# Fitting a minibinder to a YwqK family antitoxin

A tryptophan on one of the target's strands lies against the binder's first loop, amid a surface of aromatic, aliphatic and charged side chains. The target is a toxin-antitoxin system YwqK family antitoxin from a Flavobacteriales bacterium, and the binder has 63 residues and three helices. All structures and binding effects here are computed, and none is measured.

Target sequence: MKVIILSIALFTAVSLSAQDATGTKYNADGSVHSTCVIEGDHVWVTEYYSDGSVKEKGSYYRTLPDGPWERYDASGDLVVRGYFRQGRRDGRWQFFKTTDGGQMELYYETGVMVSGERYNAGGEVVEKR

Starting binder: MTEEELDRDFFGFPLSAEFVEAFVDALYANVSPERREEIKRRLRAYAERQQAKLREDFRRALQ

Predicted starting complex, target first:
């Protein structure tokens, strides 16, 4: 019950919390809703489902999304993968498990969708724009 | 995938309103409360625009 006895659990929690610096948010049941780690102008972000599985992760540079971003469903499967640059979607954005298990890929240049393709569950292209 | 599943899985991305609140309060603890609220307002507006753009792009690609 003393600080020293709690230090293994507190050290683990303090190591995570202190090195994370800020940004841990909890659900009403005490589980972690989200964490962020601040290192200079970069912020690394992870949001969780109530069961502790990852819901979304990515990074920010100076408050704008920047770099790779991923989103998962409650079963743990990747459903979105893309890239931000200076707060704008850039490059290939993939959406998995669309209608009937299909996929969609959108291609961005500085936040503007310039083309897209849809795939069915068998991996065949069913729409190209 | 239903419209509800699309909204749940794709169109709440990025930055939920709750996350914007926690993120700004943590990152900008050293600025005035008025400045933090302005930053929150801008980030929420940004997130709403990104979600709306994605929803429209997705609809165009689905057609």
């Amino acid at each position: 019950m003393k600080v020293i006895i709690l230090s293994i659990a507190l050290f683990t929690a303090v190591s995570l919390s202190a090195q994370d610096a800020t940004g841990t948010k909890y659900n009403a049941d005490g589980s972690v809703h989200s964490t962020c780690v601040i290192e200079g102008d970069h912020v690394w972000v992870t949001e969780y489902y109530s069961d502790g599985s990852v819901k979304e992760k990515g990074s920010y540079y100076r408050t704008l999304p920047d770099g790779p971003w991923e989103r998962y469903d409650a079963s743990g499967d990747l459903v979105v993968r893309g890239y931000f640059r200076q707060g704008r979607r850039d490059g290939r954005w993939q959406f998995f498990k669309t209608t009937d298990g299909g996929q969609m890929e959108l291609y961005y240049e500085t936040g503007v969708m310039v083309s897209g393709e849809r795939y069915n569950a068998g991996g065949e292209v069913v729409e190209k724009r | 995938m239903t419209e509800e599943e699309l909204d749940r899985d794709f169109f709440g991305f990025p930055l939920s309103a709750e996350f914007v609140e926690a993120f700004v309060d943590a990152l900008y603890a050293n600025v005035s409360p008025e400045r933090r609220e302005e930053i929150k307002r801008r980030l929420r507006a940004y997130a709403e625009r990104q979600q709306a753009k994605l929803r429209e792009d997705f609809r165009r690609a689905l057609q």

Replacements always refer to the binder, and each step is made from, and compared with, the best design so far.

## Step 1: F10Y+D57T

Binder F10, in helix 1, rests on target V79, V80 and F95. Binder D57, in helix 3, hydrogen-bonds to target Y108 and touches M113. What does F10Y+D57T do?

Prediction: Predicted binding is far weaker, and no reliable pose emerges. Tyrosine may push a hydroxyl into a nonpolar patch, or threonine may lose the hydrogen bond. The two effects cannot be separated.

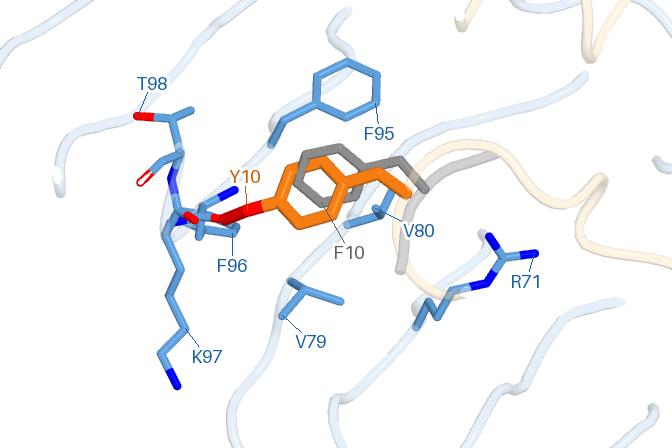
F10Y near target V79, V80 and F95, with the old side chain gray, the new one orange and target residues blue. Throughout, dashed lines are the polar contacts of just the one model drawn; the text counts only contacts that most of the models share.

## Step 2: D9E+F11G+A26G+L27F

Binder D9 grazes target R71, V79 and V80, while F11 and A26 have no consistent partner. In helix 2, binder L27 only brushes target I38, V43 and T63. How does D9E+F11G+A26G+L27F compare?

Prediction: Predicted affinity is higher, and all four replacements carry forward. Binder F27 settles against target I38 and V43, plausibly because the larger ring reaches this nonpolar pair. Binder E9 and G11 form backbone hydrogen bonds with target R71, replacing one from binder R8, and binder F58 gains target L106. No single replacement can take the credit.

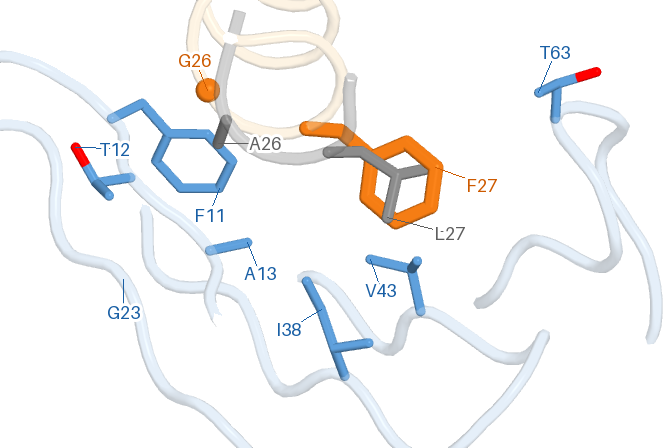
L27F and A26G, shown with target A13, I38, V43 and T63.

## Step 3: E3D

Binder E3, early in helix 1, makes no lasting contact with the target. Does shortening it with E3D matter?

Prediction: The variant scores far below the best design so far, and its placement is uncertain. Aspartate favors helices less than glutamate does, but the contacts do not explain so large a drop.

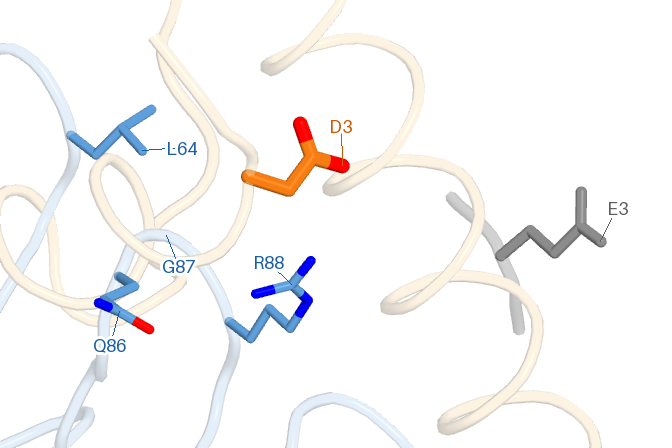
E3D superimposed on the earlier design's pose, with target Q86, G87 and R88.

## Step 4: G26F+Q50R+F58L+A61L

Binder G26 skims target A13. Along helix 3, Q50 hydrogen-bonds to target R89, F58 lies on target F95, M104 and L106, and A61 meets target M104. What follows from G26F+Q50R+F58L+A61L?

Prediction: The set is computed to be highly unfavorable, with no dependable bound structure. Arginine at 50 would face the like charge of target R89, and larger side chains at 26 and 61 may crowd the interface. Neither explanation is tested alone.

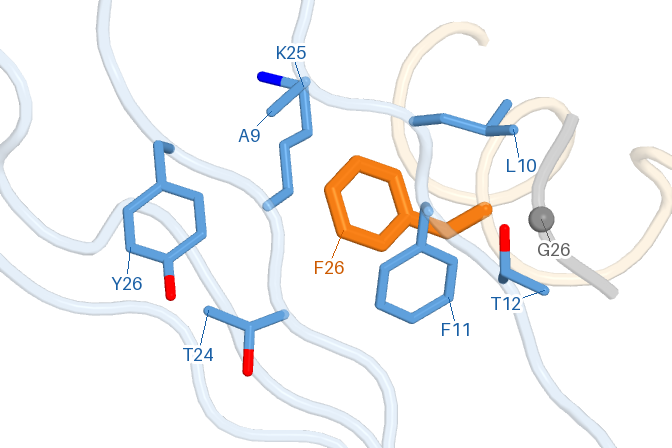
G26F overlaid on the earlier design's pose, near target F11, T12 and T24.

## Step 5: N30D+F58L

Binder N30 sits in a loop without a regular target partner, while F58 covers target F95, M104 and L106. How does N30D+F58L fare?

Prediction: Predicted binding is weaker, and the binder shifts. Binder L58 keeps target F95 and M104 but misses L106, and D30 finds no partner. Binder R60 and A61 also leave target M113 and M104, respectively. The end of helix 3 appears to loosen, though either replacement could be responsible.

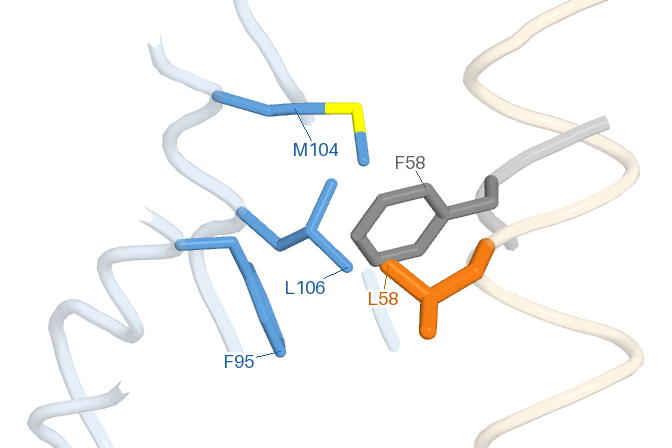
F58L beside target F95, M104 and L106.

## Step 6: G26W+F27R+L54A+D57N

Binder G26 grazes target A13, and F27 rests on target I38 and V43. Binder L54 lies against target R89 and F95, while D57 engages target Y108 and M113. What is the effect of G26W+F27R+L54A+D57N?

Prediction: Predicted affinity is much lower, and the complex is poorly defined. Likely contributors include a charge facing nonpolar side chains at 27 and less hydrophobic bulk at 54, but their shares are unknown.

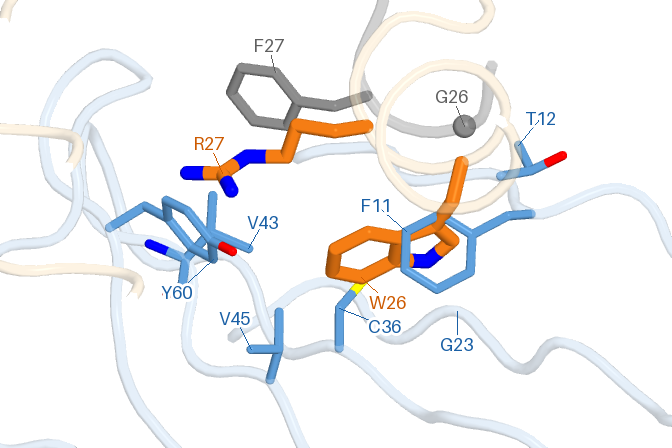
G26W and F27R placed on the earlier design's pose, with target C36, V43, V45 and Y60.

## Step 7: F10V+E18Q+F19D+Y28K

Binder F10 contacts target V79, V80 and F95. In helix 2, E18 is near the like-charged target E47, F19 lies on target V45 and Y60, and Y28 brushes target T63. Where does F10V+E18Q+F19D+Y28K land?

Prediction: It scores far below the best design so far and yields no trustworthy pose. Glutamine might ease repulsion at 18, but losing both phenylalanines, one to a charged residue, probably outweighs any relief.

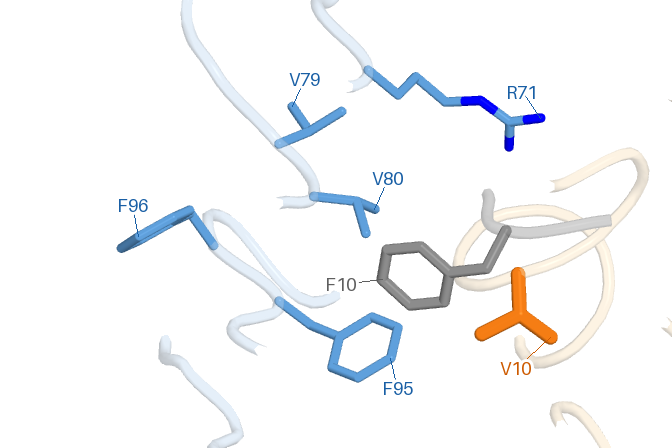
F10V with target V79, V80 and F95.

## Step 8: V20I

Binder V20, in helix 2, has no persistent target contact. What happens when V20I adds one carbon?

Prediction: Predicted binding is far weaker, with no clear docking position. The interface offers no explanation, although disturbed packing within the binder is possible.

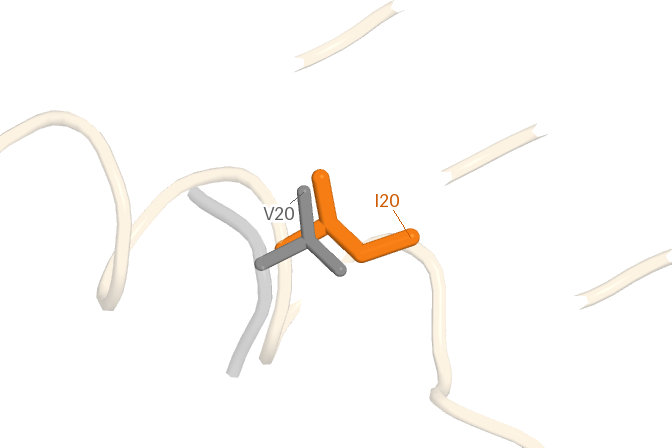
V20I superimposed on the earlier design's pose, with no target residue close enough to draw.

## Step 9: E21D

Binder E21, also in helix 2, has no stable partner on the target. How does the shorter acid of E21D perform?

Prediction: The replacement is computed to be favorable and is kept. Binder D21 only grazes target K25. Elsewhere, binder L15 gains target P65, S16 hydrogen-bonds to target E47, and F27 reaches target R62, while binder Y46 and F58 lose some packing. The benefit may come from a small resettling of the interface.

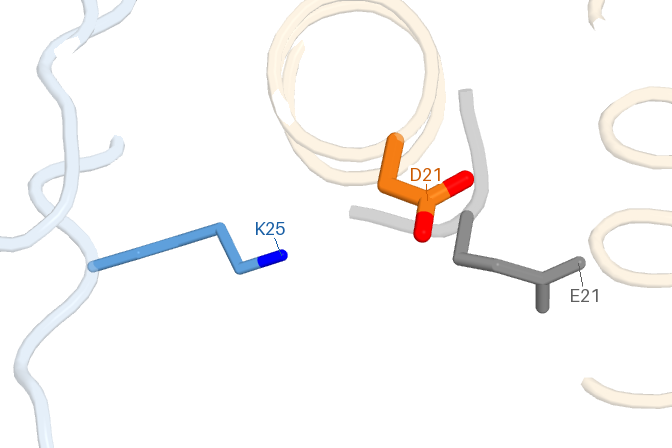
E21D near target K25.

## Step 10: G12D+F19Y

Binder G12, in the first loop, skims target E56 and R71. Binder F19 nestles among target V45, E56, K57, G58, Y60 and W69. What does G12D+F19Y do to binding?

Prediction: Predicted affinity is lower despite new polar contacts. Binder D12 forms a salt bridge with target R71, and Y19 hydrogen-bonds to the backbone of target G58, but binder F10 loses target V80. Burying a hydroxyl or giving up glycine's flexibility may cost more than these bonds return.

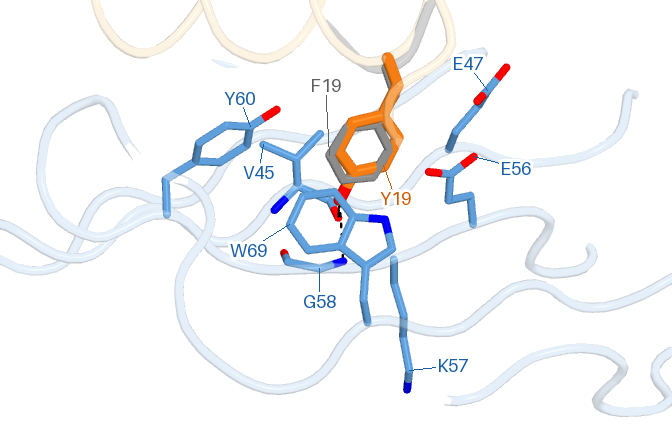
F19Y among target V45, E56, G58, Y60 and W69.

## Step 11: E18Y+Y28T+Y46H+A61E

Binder E18 touches target H33 and lies near E47, while Y28 brushes target T63. In helix 3, Y46 hydrogen-bonds to the backbone of target G87, and A61 meets target M104. How does E18Y+Y28T+Y46H+A61E compare?

Prediction: The combination is computed to be very unfavorable, leaving the pose unresolved. Histidine may be too short to reach target G87, and glutamate may suit target M104 poorly. The cause is not isolated.

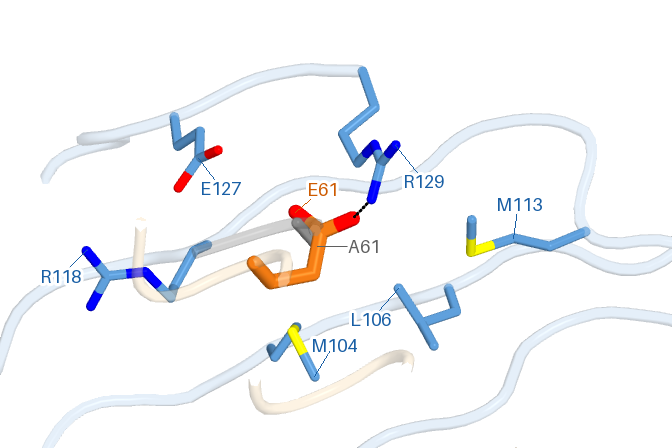
A61E with target M104, R118, E127 and R129.

## Step 12: F23I

Binder F23, in helix 2, spans target V43, V45, Y60 and T63. What results from F23I?

Prediction: Predicted binding is much weaker. Binder I23 retains target Y60 and T63 but loses both valines. Binder E18 and F19 gain contacts, yet the first loop loses some, including the backbone hydrogen bond from L15 to target E56. Isoleucine branches close to the backbone and may lack the reach this spot needs.

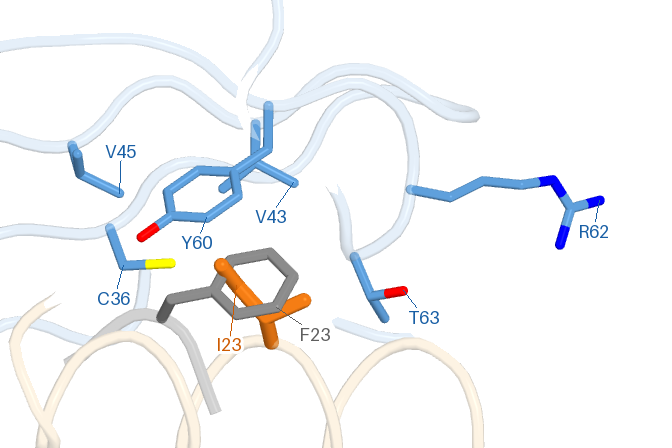
F23I beside target V43, V45, Y60 and T63.

## Step 13: F10L+F13A+S16D+F23Y

Binder F10 touches target V80 and F95, and F13 spreads across target E56, W69, E70, R71, V80 and W93. Binder S16 hydrogen-bonds to target E47, while F23 spans target V43, V45, Y60 and T63. What does F10L+F13A+S16D+F23Y bring?

Prediction: Predicted affinity is far lower, and no convincing complex forms. Alanine removes a broadly packed ring, and aspartate would face the negative target E47. Both are plausible causes, though neither is tested separately.

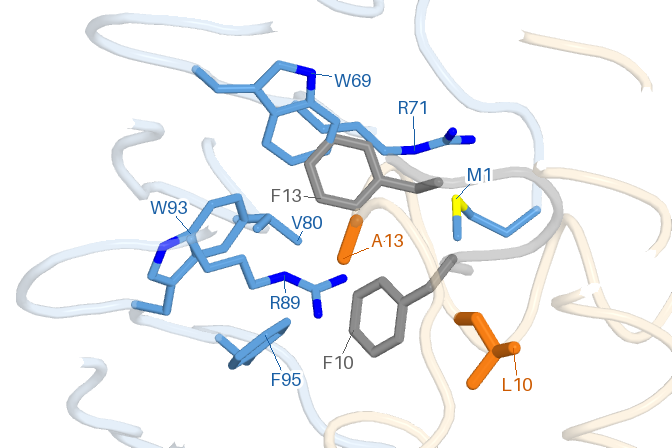
F13A and F10L near target W69, V80, W93 and F95.

## Step 14: F58L

Binder F58 now contacts target F95 and M104. What does F58L do alone?

Prediction: Predicted binding is essentially unchanged, and the replacement is not retained. Binder L58 keeps both partners and adds target L106, while binder L54 loses target W93 and Y108. A nonpolar side chain seems sufficient here without a ring, so F58L alone is unlikely to explain steps 4 and 5.

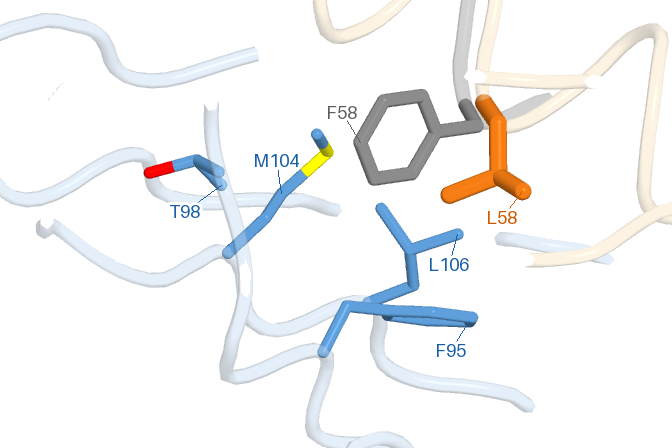
F58L with target F95, M104 and L106.

## Step 15: F23M+F58L

Binder F23 lies across target V43, V45, Y60 and T63, and F58 meets target F95 and M104. How does F23M+F58L fare?

Prediction: The pair scores above the best design so far and carries forward. Binder M23 contacts target V45 and Y60, and L58 contacts target F95 and L106. Binder E9 gains a salt bridge to target K97, and R8 a backbone hydrogen bond to target T98, although binder F10 and F13 lose some packing.

Since F58L alone is neutral, methionine probably drives the gain, perhaps together with leucine. Its flexible, unbranched chain reaches target V45, which isoleucine misses.

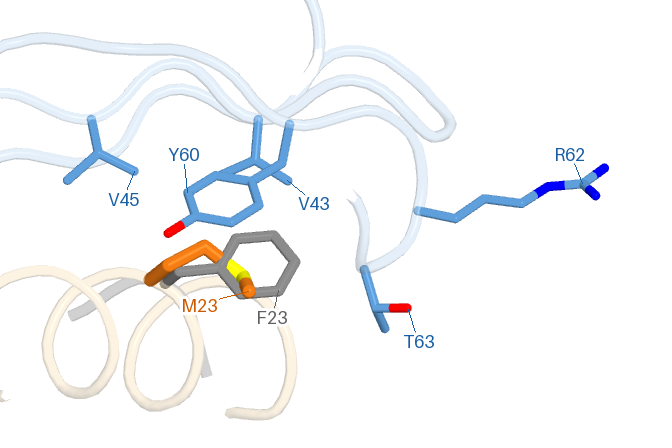
F23M near target V43, V45 and Y60.

## Step 16: G11F+M23F+G26W+F27R

Binder G11 makes a backbone hydrogen bond to target R71, and M23 rests on target V45 and Y60. Binder G26 skims target C36 and I38, while F27 covers target I38 and V43. What is the effect of G11F+M23F+G26W+F27R?

Prediction: Predicted affinity is lower. Binder F11 keeps the backbone bond, F23 contacts target V43, Y60 and T63, and W26 spreads over target G23 to K25, T35 and C36. However, binder R27 finds no steady partner, and the links from R8 and E9 to target T98 and K97 disappear. The tryptophan's added contact apparently does not offset these losses.

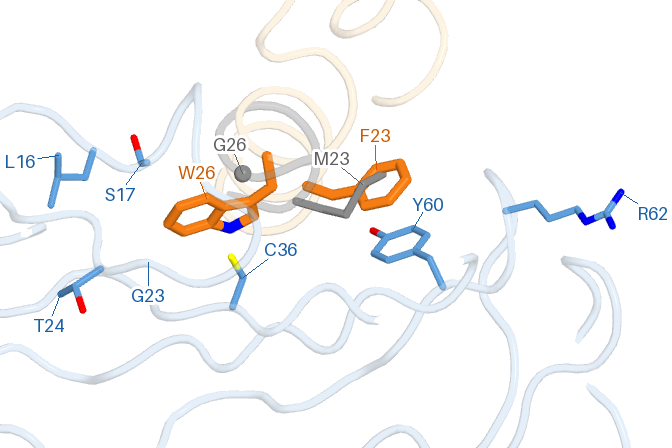
G26W and M23F with target G23, T24, C36 and Y60.

## What this target wants

The best design overall comes from step 15 and carries D9E+F11G+E21D+F23M+A26G+L27F+F58L. Its predicted binding is far stronger than that of the starting design, and its modelled interface is well defined.

Final binder: MTEEELDREFGGFPLSAEFVDAMVDGFYANVSPERREEIKRRLRAYAERQQAKLREDLRRALQ

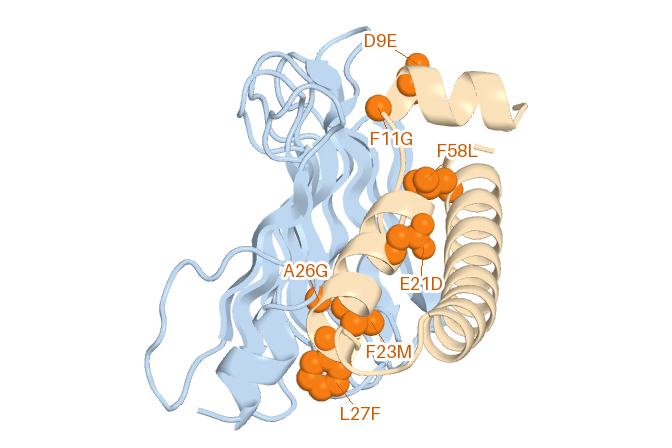
The whole final complex, with the target pale blue, the binder pale orange and side chains that differ from the start as orange spheres.

The predictions favor nonpolar side chains along the target's strands. Binder F10 meets target F95, P14 and L15 cover target W69, and F19 sits among target V45, Y60 and W69. Position 23 does best with flexible methionine, and phenylalanine at 27 reaches target I38 and V43. In helix 3, binder L54 and either leucine or phenylalanine at 58 cover target F95, while A61 and L62 meet target M104.

Polar contacts accompany this packing in the favored model. Binder E9 pairs with target K97, D25 with target K25, and Q50 and D57 with target R89. Binder Y46 bonds to the backbone of target G87, and D57 to target Y108.

The predictions disfavor isoleucine at 23 and, on evidence from combined replacements only, losing the phenylalanines at 10, 13 and 19 or placing arginine at 27. Extra polar bonds do not guarantee higher predicted affinity. Positions away from the target also need care, since E3D and V20I are computed to be highly unfavorable while E21D is favorable.